Changing a nanobody against an Hpt domain

The target was the Hpt domain-containing protein of Candidatus Kryptonium thompsoni: MGDIPADEWKKLIKFFIDTAEEKVNQMKKALETKDLKVIQLYAHQLKGSGEAFGFQEITEISELIEQKCILDSCSDDELCKMIQKLSDTIEKFKSRYIN

The starting nanobody, numbered sequentially along its chain: DVQLVESGGGLVHPGGSLRLSCAASGRTFSIYDVGWFRQAPGKDREFVAAIYLSLRISYYADSVQGRFTISRDNDKNSVYLQMNSLKPEDTAVYYCAAATQGPVDGAPSEFDYWGRGTQVTVSS

Co-folded model of the target and the binder:
Amino acid sequence: MGDIPADEWKKLIKFFIDTAEEKVNQMKKALETKDLKVIQLYAHQLKGSGEAFGFQEITEISELIEQKCILDSCSDDELCKMIQKLSDTIEKFKSRYIN
Amino acid sequence: DVQLVESGGGLVHPGGSLRLSCAASGRTFSIYDVGWFRQAPGKDREFVAAIYLSLRISYYADSVQGRFTISRDNDKNSVYLQMNSLKPEDTAVYYCAAATQGPVDGAPSEFDYWGRGTQVTVSS
């Protein structure tokens, strides 16, 4: 359905952002226990949903996090910084839509 | 940088139709949304319609839903607003706008680039 009321479009954006925020929170929890597989899973999901929604900045950060988890190629500090950058990006977009 | 040029405005009788065009140039790959706003004398600029380019989702203000259609030219960086069943209250300057910082919900402050506007007058 390609033609919708603006209010419905606002709801779709909100749903995407709320869902993304929840997944980042799960990544943060998984980092506390160094569970790279859980972090990888949520990063993969955000990459996919970001691609589908066309939300390029979230997609790019999520792809990087996924790659680092697959390769087991960065420190916990580096991974924490990337997850925080993803969180900050989501908060930036959330503030644009919550008035 | 993105540049937007509107065309297609004019004078029509009530019930008539017009098609507005917005030609985009420059870094058009960075555009998430292209939309139309309008401003009548003495009123604030108001949202009319926009298209989220990635998913081709078109969204409309309640006042124009069912009468206006926004669409995109696949072979050109152009967006069109087909305005049917025009009413005197549709009289305004119509502005094309683009958002490049991410998807937007139709607030004018979220659109980064604006055209110069084109006048639409609906009058007997």

All structures and effects on binding here were computed, and none came from an experiment.

Round 1 made L55W, S58R and Y59D in CDR2. Leu55 had rested on target Phe53, Ser58 had paired backbones with target Gly2 and Ile4, and Tyr59 had covered target Ile4, Ala6 and Trp9. The changes made for a far worse predicted binder, with no reliable pose. Placing a charge against that nonpolar patch was one plausible cost.

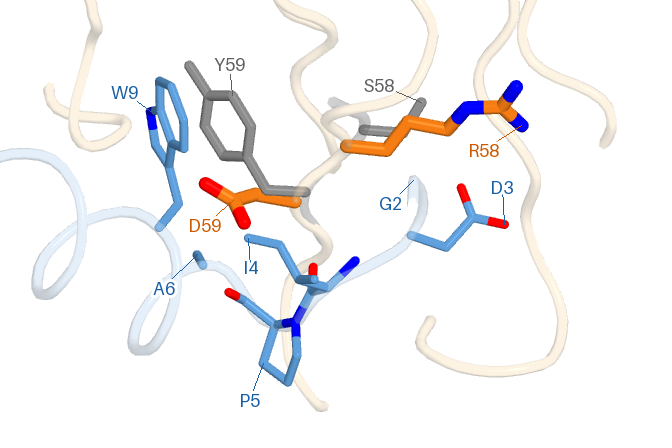
Y59D and S58R laid onto the earlier pose near target Asp3, Ile4 and Trp9, with old side chains gray, new ones orange and target residues blue. Only one of the repeated predictions is pictured each time, with dashes for its possible hydrogen bonds; the text follows the consensus of the predictions, so the two can differ.

Round 2 tried Q101S and V104T in CDR3, where the backbones of Gln101 and Val104 had hydrogen-bonded to target Arg96 and Trp9, respectively. For predicted binding, the pair was detrimental. The binder's placement became uncertain, which the old contacts did not explain, since backbone bonds need no particular side chain.

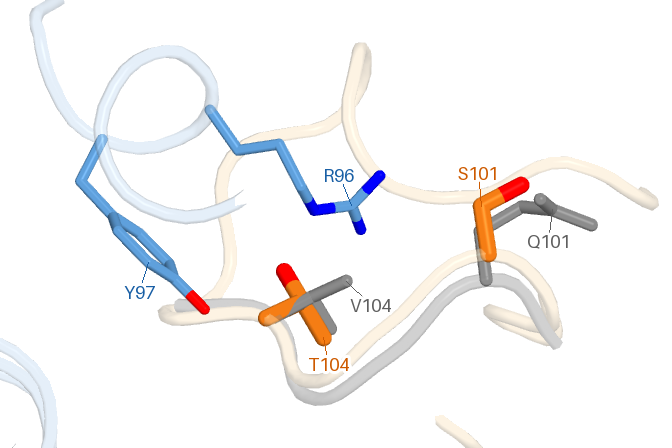
V104T and Q101S near target Arg96 and Tyr97.

Round 3 combined R56L, I57V and Y59L. Arg56 had grazed target Gly2, while Ile57 and Tyr59 had both leaned on target Ile4 and Trp9. Afterward, the binder was predicted to hold on far more loosely than the current lead, still the starting design. No dependable pose emerged, perhaps because two shortened side chains left the patch poorly covered.

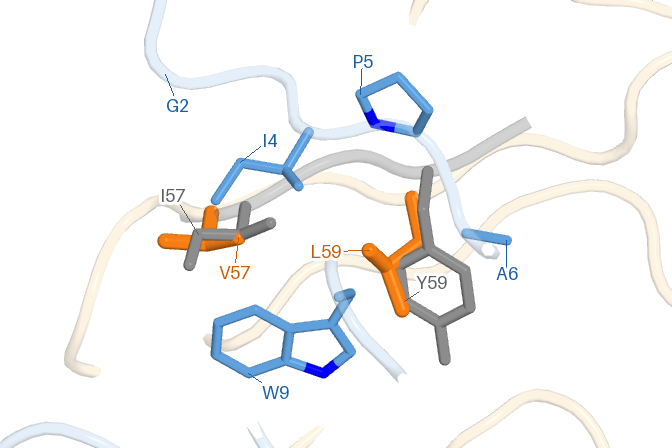
Y59L and I57V near target Ile4, Ala6 and Trp9.

Round 4 introduced Y52N and S58A. Tyr52 had touched target Trp9 and Phe53 and hydrogen-bonded to the backbone of target Phe53 and Gly54. Ser58, besides pairing backbones, had touched target Asp3. Swapped in, the changes boosted predicted binding, and this became the current lead. Asn52 retained only the Trp9 contact and Ala58 only the backbone pairing, and binder Tyr60 lost a hydrogen bond to target Asp3. However, binder Leu55 now reached target Trp9, and binder Tyr32 settled against target Gly54. Removing bulk may have let these neighbors fit better.

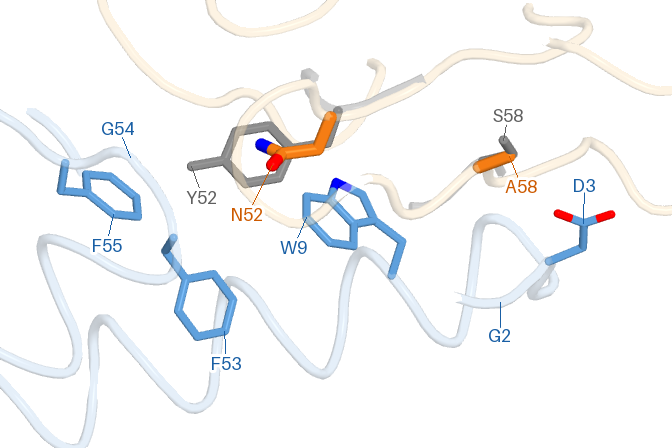
Y52N and S58A near target Asp3, Trp9 and Phe53.

Round 5 tested N52M and A58S, replacing the asparagine against target Trp9 and the alanine paired with target Gly2 and Ile4. The variant's affinity was estimated to be close to the current lead's, and the lead stayed. Met52 touched target Trp9 and Gly54, Ser58 paired only with Ile4, and the neighbors' recent gains disappeared. Methionine's wider reach may have offset the losses.

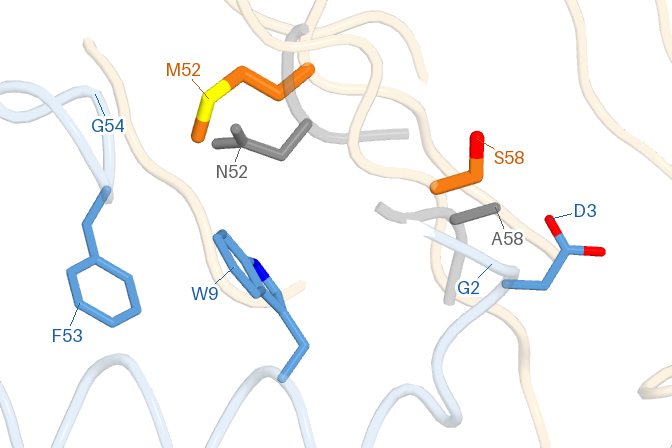
A58S and N52M near target Gly2, Trp9 and Gly54.

Round 6 paired D33E in CDR1 with L55F. Asp33 had only brushed target Trp9, whereas Leu55 had nestled among target Trp9, Ala52 and Phe53. Binding was expected to be far weaker than the current lead's. The model could not place the binder with confidence, and either larger side chain might have crowded the area around Trp9.

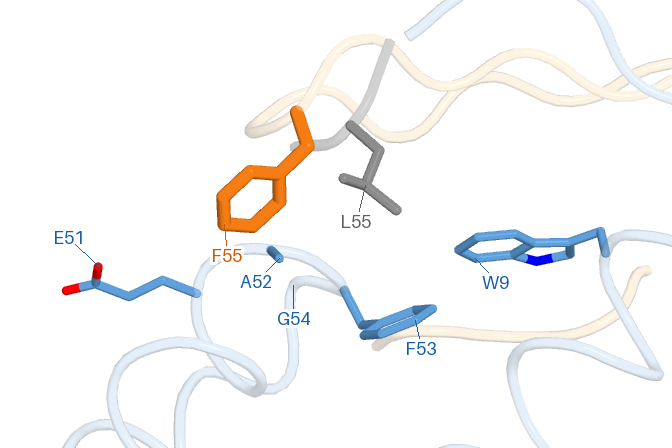
L55F near target Trp9, Ala52 and Phe53.

Round 7 brought in N52R and A107R. Asn52 had touched target Trp9, and Ala107 had made no lasting contact. These made for a worse predicted binder. Arg52 kept Trp9 and added contact with target Phe53, including a hydrogen bond to its backbone. Arg107, though, sat near target Arg96, so repulsion between positive charges may have contributed.

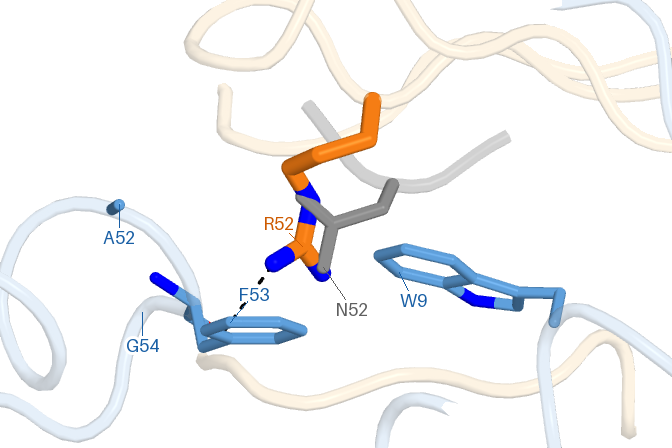
N52R near target Trp9 and Phe53.

Round 8 joined N52R with L55I and R56G. Asn52 and Leu55 had shared target Trp9, and Arg56 had skimmed target Met1 and Gly2. The set was predicted to be detrimental to binding. Arg52 again bonded to the target backbone, and binder Pro103 gained target Phe93, but Ile55 lacked leucine's contact with target Phe53. Isoleucine's earlier branch may have fitted less well, although Arg52, common to both rounds, was also a suspect.

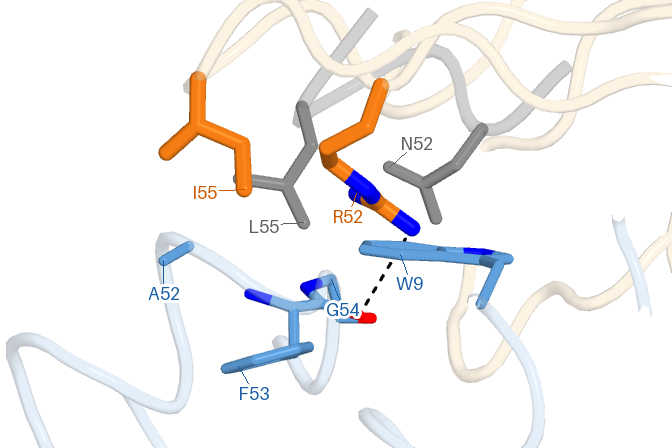
L55I and N52R near target Trp9, Ala52 and Phe53.

Round 9 made S54Y, I57W and Q101R. Ser54 had hydrogen-bonded to the backbone of target Glu51 and Ala52, Ile57 had rested on target Ile4 and Trp9, and Gln101 had lightly met target Phe93 and Arg96. The modelled binder then held on far more loosely than the current lead and found no trustworthy pose. The large rings probably lacked room, and Arg101 may have been repelled by target Arg96.

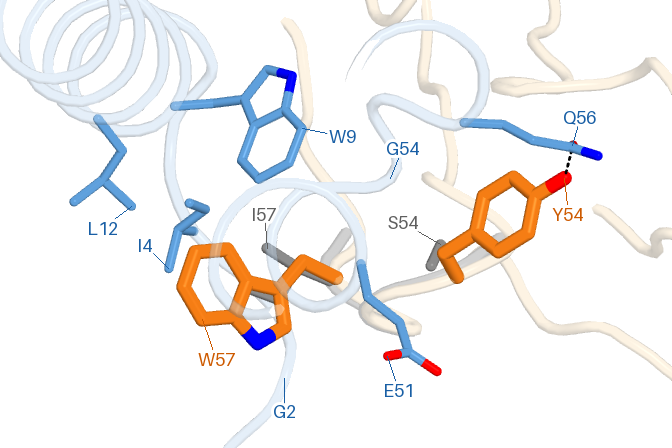
I57W and S54Y near target Ile4, Trp9 and Glu51.

Round 10 tried S54D, I57L and P103G. Ser54 and Ile57 had sat as just described, while Pro103 had lain against target Gly54 and Phe55, its backbone bonded to target Tyr97. The changes severely impaired predicted binding, leaving the pose unresolved. Glycine would have removed proline's nonpolar surface and stiffness, and aspartate would have brought a negative charge toward target Glu51.

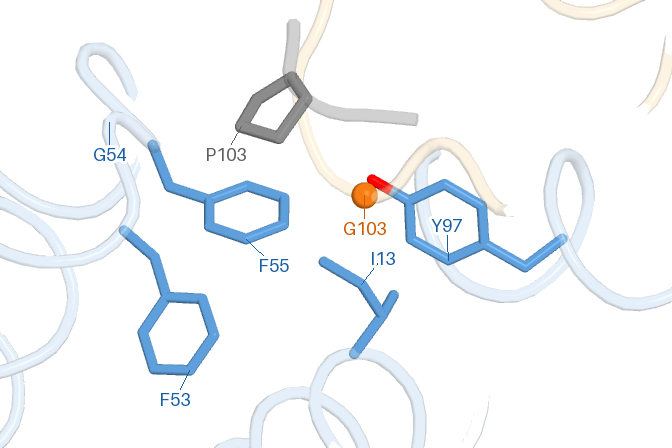
P103G laid onto the earlier pose near target Gly54, Phe55 and Tyr97.

Round 11 combined L55P and S109V. Leu55 had touched target Trp9, Ala52 and Phe53, and Ser109 had no stable partner. Affinity was estimated to be far lower than the current lead's, without a credible pose. Proline may have both shortened the reach to those residues and distorted CDR2.

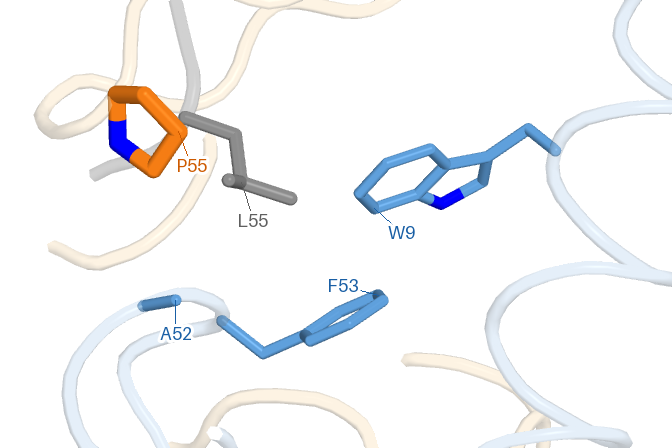
L55P laid onto the earlier pose near target Trp9, Ala52 and Phe53.

Round 12 tested L55F and Y59W, enlarging that same leucine and the tyrosine over target Ile4, Ala6 and Trp9. Binding was expected to be weaker than the current lead's. Trp59 kept tyrosine's partners, but Phe55 traded leucine's for target Gly54. Binder Asn52 lost target Trp9, and binder Ile57 lost target Ile4. The extra bulk seemed to shift CDR2, a cost that new hydrogen bonds from binder Tyr32 and Tyr60 did not repay.

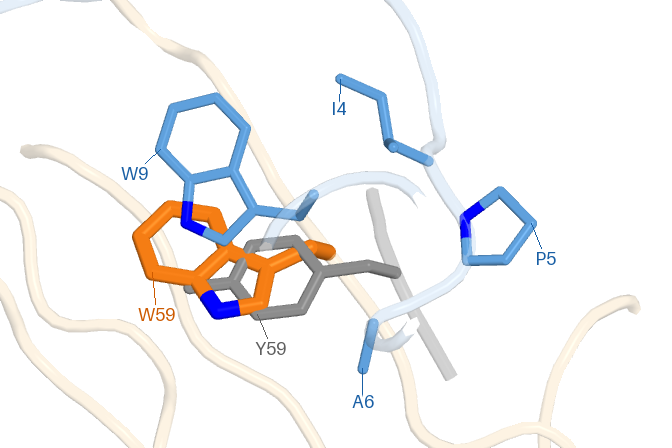
Y59W near target Ile4, Ala6 and Trp9.

Round 13 introduced Y32T, Q101S and V104T. Tyr32 had pressed against target Gly54, Gln101 had grazed target Phe93 and Arg96, and Val104's backbone had bonded to target Trp9. They made for a far better predicted binder, which became the current lead. Thr32 hardly met Gly54, and Thr104 kept the Trp9 bond. The backbones of binder Ser101 and Gly102 now bonded to target Arg96, binder Glu110 lay against it, and binder Asn52 bonded to the backbone of target Phe53. Smaller side chains at 32 and 101 may have let the loops seat better. Q101S and V104T had been unfavorable in round 2, so context mattered, but Y32T could not take sole credit because positions 52 and 58 also differed.

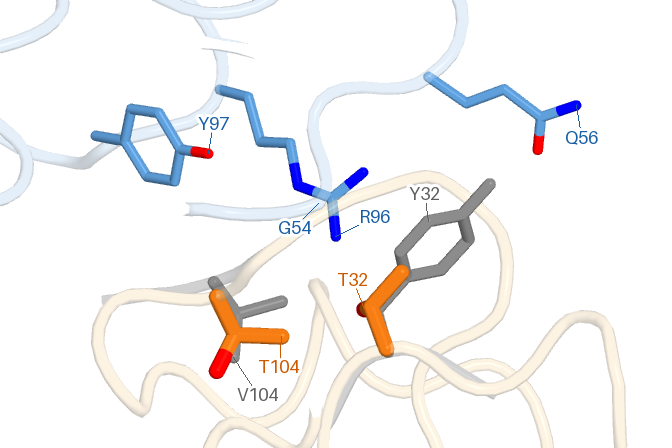
V104T and Y32T near target Gly54, Arg96 and Tyr97.

Round 14 paired L55R with S109V. Leu55 had still lain among target Trp9, Ala52 and Phe53, and Ser109 had remained free. For predicted binding, the pair was strongly detrimental, and no pose was convincing. Burying a charge there was a likely cause, although S109V, shared with round 11, could not be excluded.

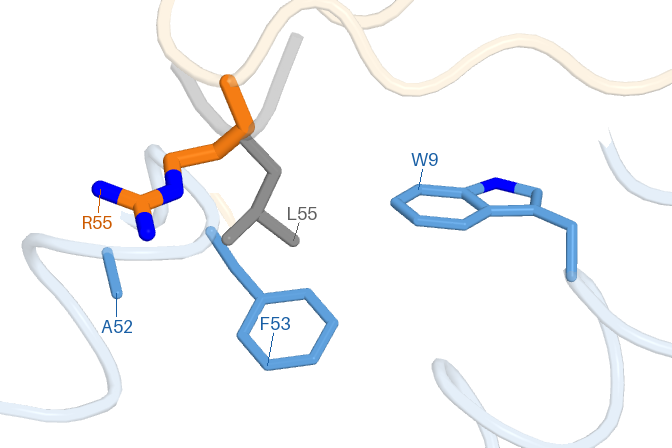
L55R laid onto the earlier pose near target Trp9, Ala52 and Phe53.

Round 15 made S54I, A58H and D105N. Ser54 had skimmed target Glu51 through Gly54, Ala58 had paired backbones with target Gly2 and Ile4, and Asp105 had touched target Lys10 and Tyr97. The binder was predicted to hold on far more loosely than the current lead, with its placement in doubt. Added bulk could have crowded CDR2, and asparagine removed a negative charge beside the target's lysine.

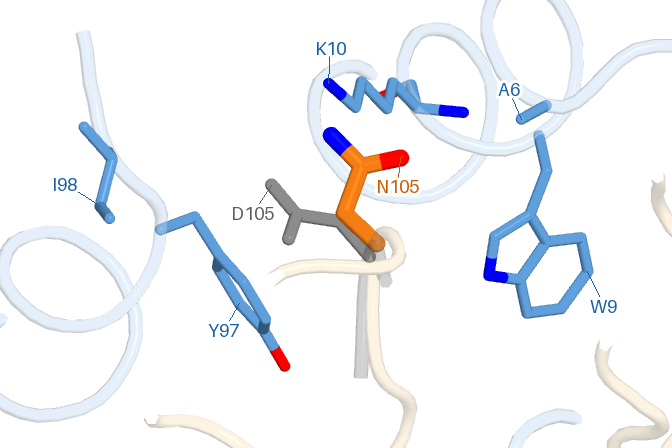
D105N laid onto the earlier pose near target Lys10 and Tyr97.

Round 16 tried S54Q, G102Y and E110V. Ser54 had made only glancing contacts, Gly102 and Glu110 had bonded through their backbones to target Arg96, and Glu110 had also rested on target Arg96 and Tyr97. The changes greatly impaired predicted binding. The binder adopted a different pose, with Gln54 bonded to target Gln45, Tyr102 to target His44, and Val110 against target Trp9 and Phe53. Disrupting the fit around Arg96 probably helped displace it.

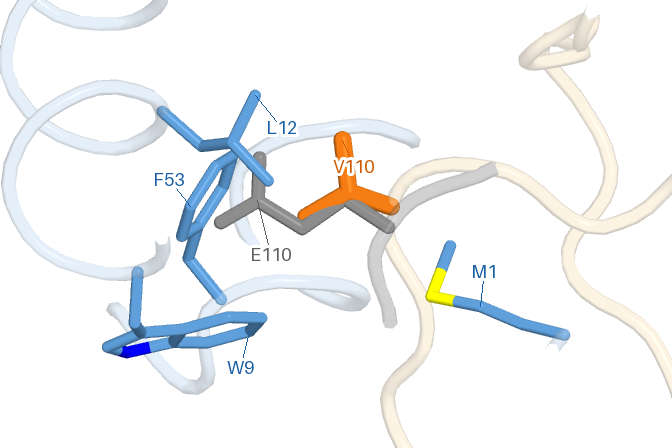
E110V near target Trp9 and Phe53, with the old binder laid onto the new pose.

The best design came from round 13 and carried Y32T, Y52N, S58A, Q101S and V104T. It was predicted to bind far better than the start, with a confidently modelled interface: DVQLVESGGGLVHPGGSLRLSCAASGRTFSITDVGWFRQAPGKDREFVAAINLSLRIAYYADSVQGRFTISRDNDKNSVYLQMNSLKPEDTAVYYCAAATSGPTDGAPSEFDYWGRGTQVTVSS

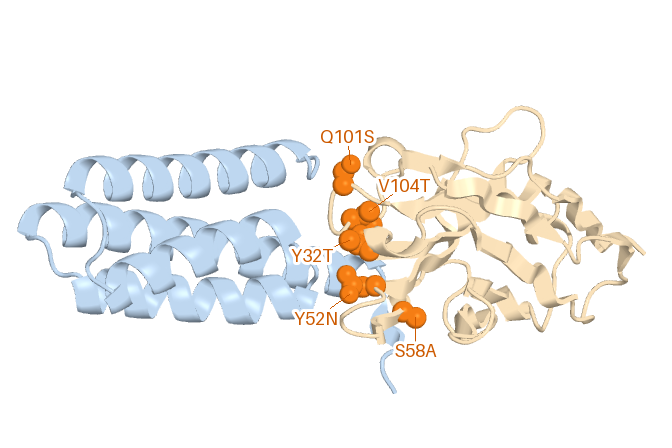
The whole final complex, with the target pale blue, the binder pale orange and side chains differing from the start as orange spheres.

The predictions favored a snug cover around target Trp9, Ile4 and Phe53, supplied by binder Leu55, Ile57 and Tyr59, with Asn52 alongside. They favored a small residue at binder position 58, which with Tyr60 paired backbones along target Gly2, Ile4 and Ala6. In CDR3, they favored Ser101, Gly102, Pro103 and Thr104, whose backbones bonded to target Arg96, Tyr97 and Trp9, and acidic Asp105 and Glu110 beside target Lys10 and Arg96. Compact side chains at binder positions 32 and 54 also suited the best model.

The predictions disfavored replacing binder Leu55, Ile57 or Tyr59, adding bulk at binder positions 54, 58 or 102, and placing positive charge near target Arg96. Every round changed several residues, so these preferences were inferred from combinations.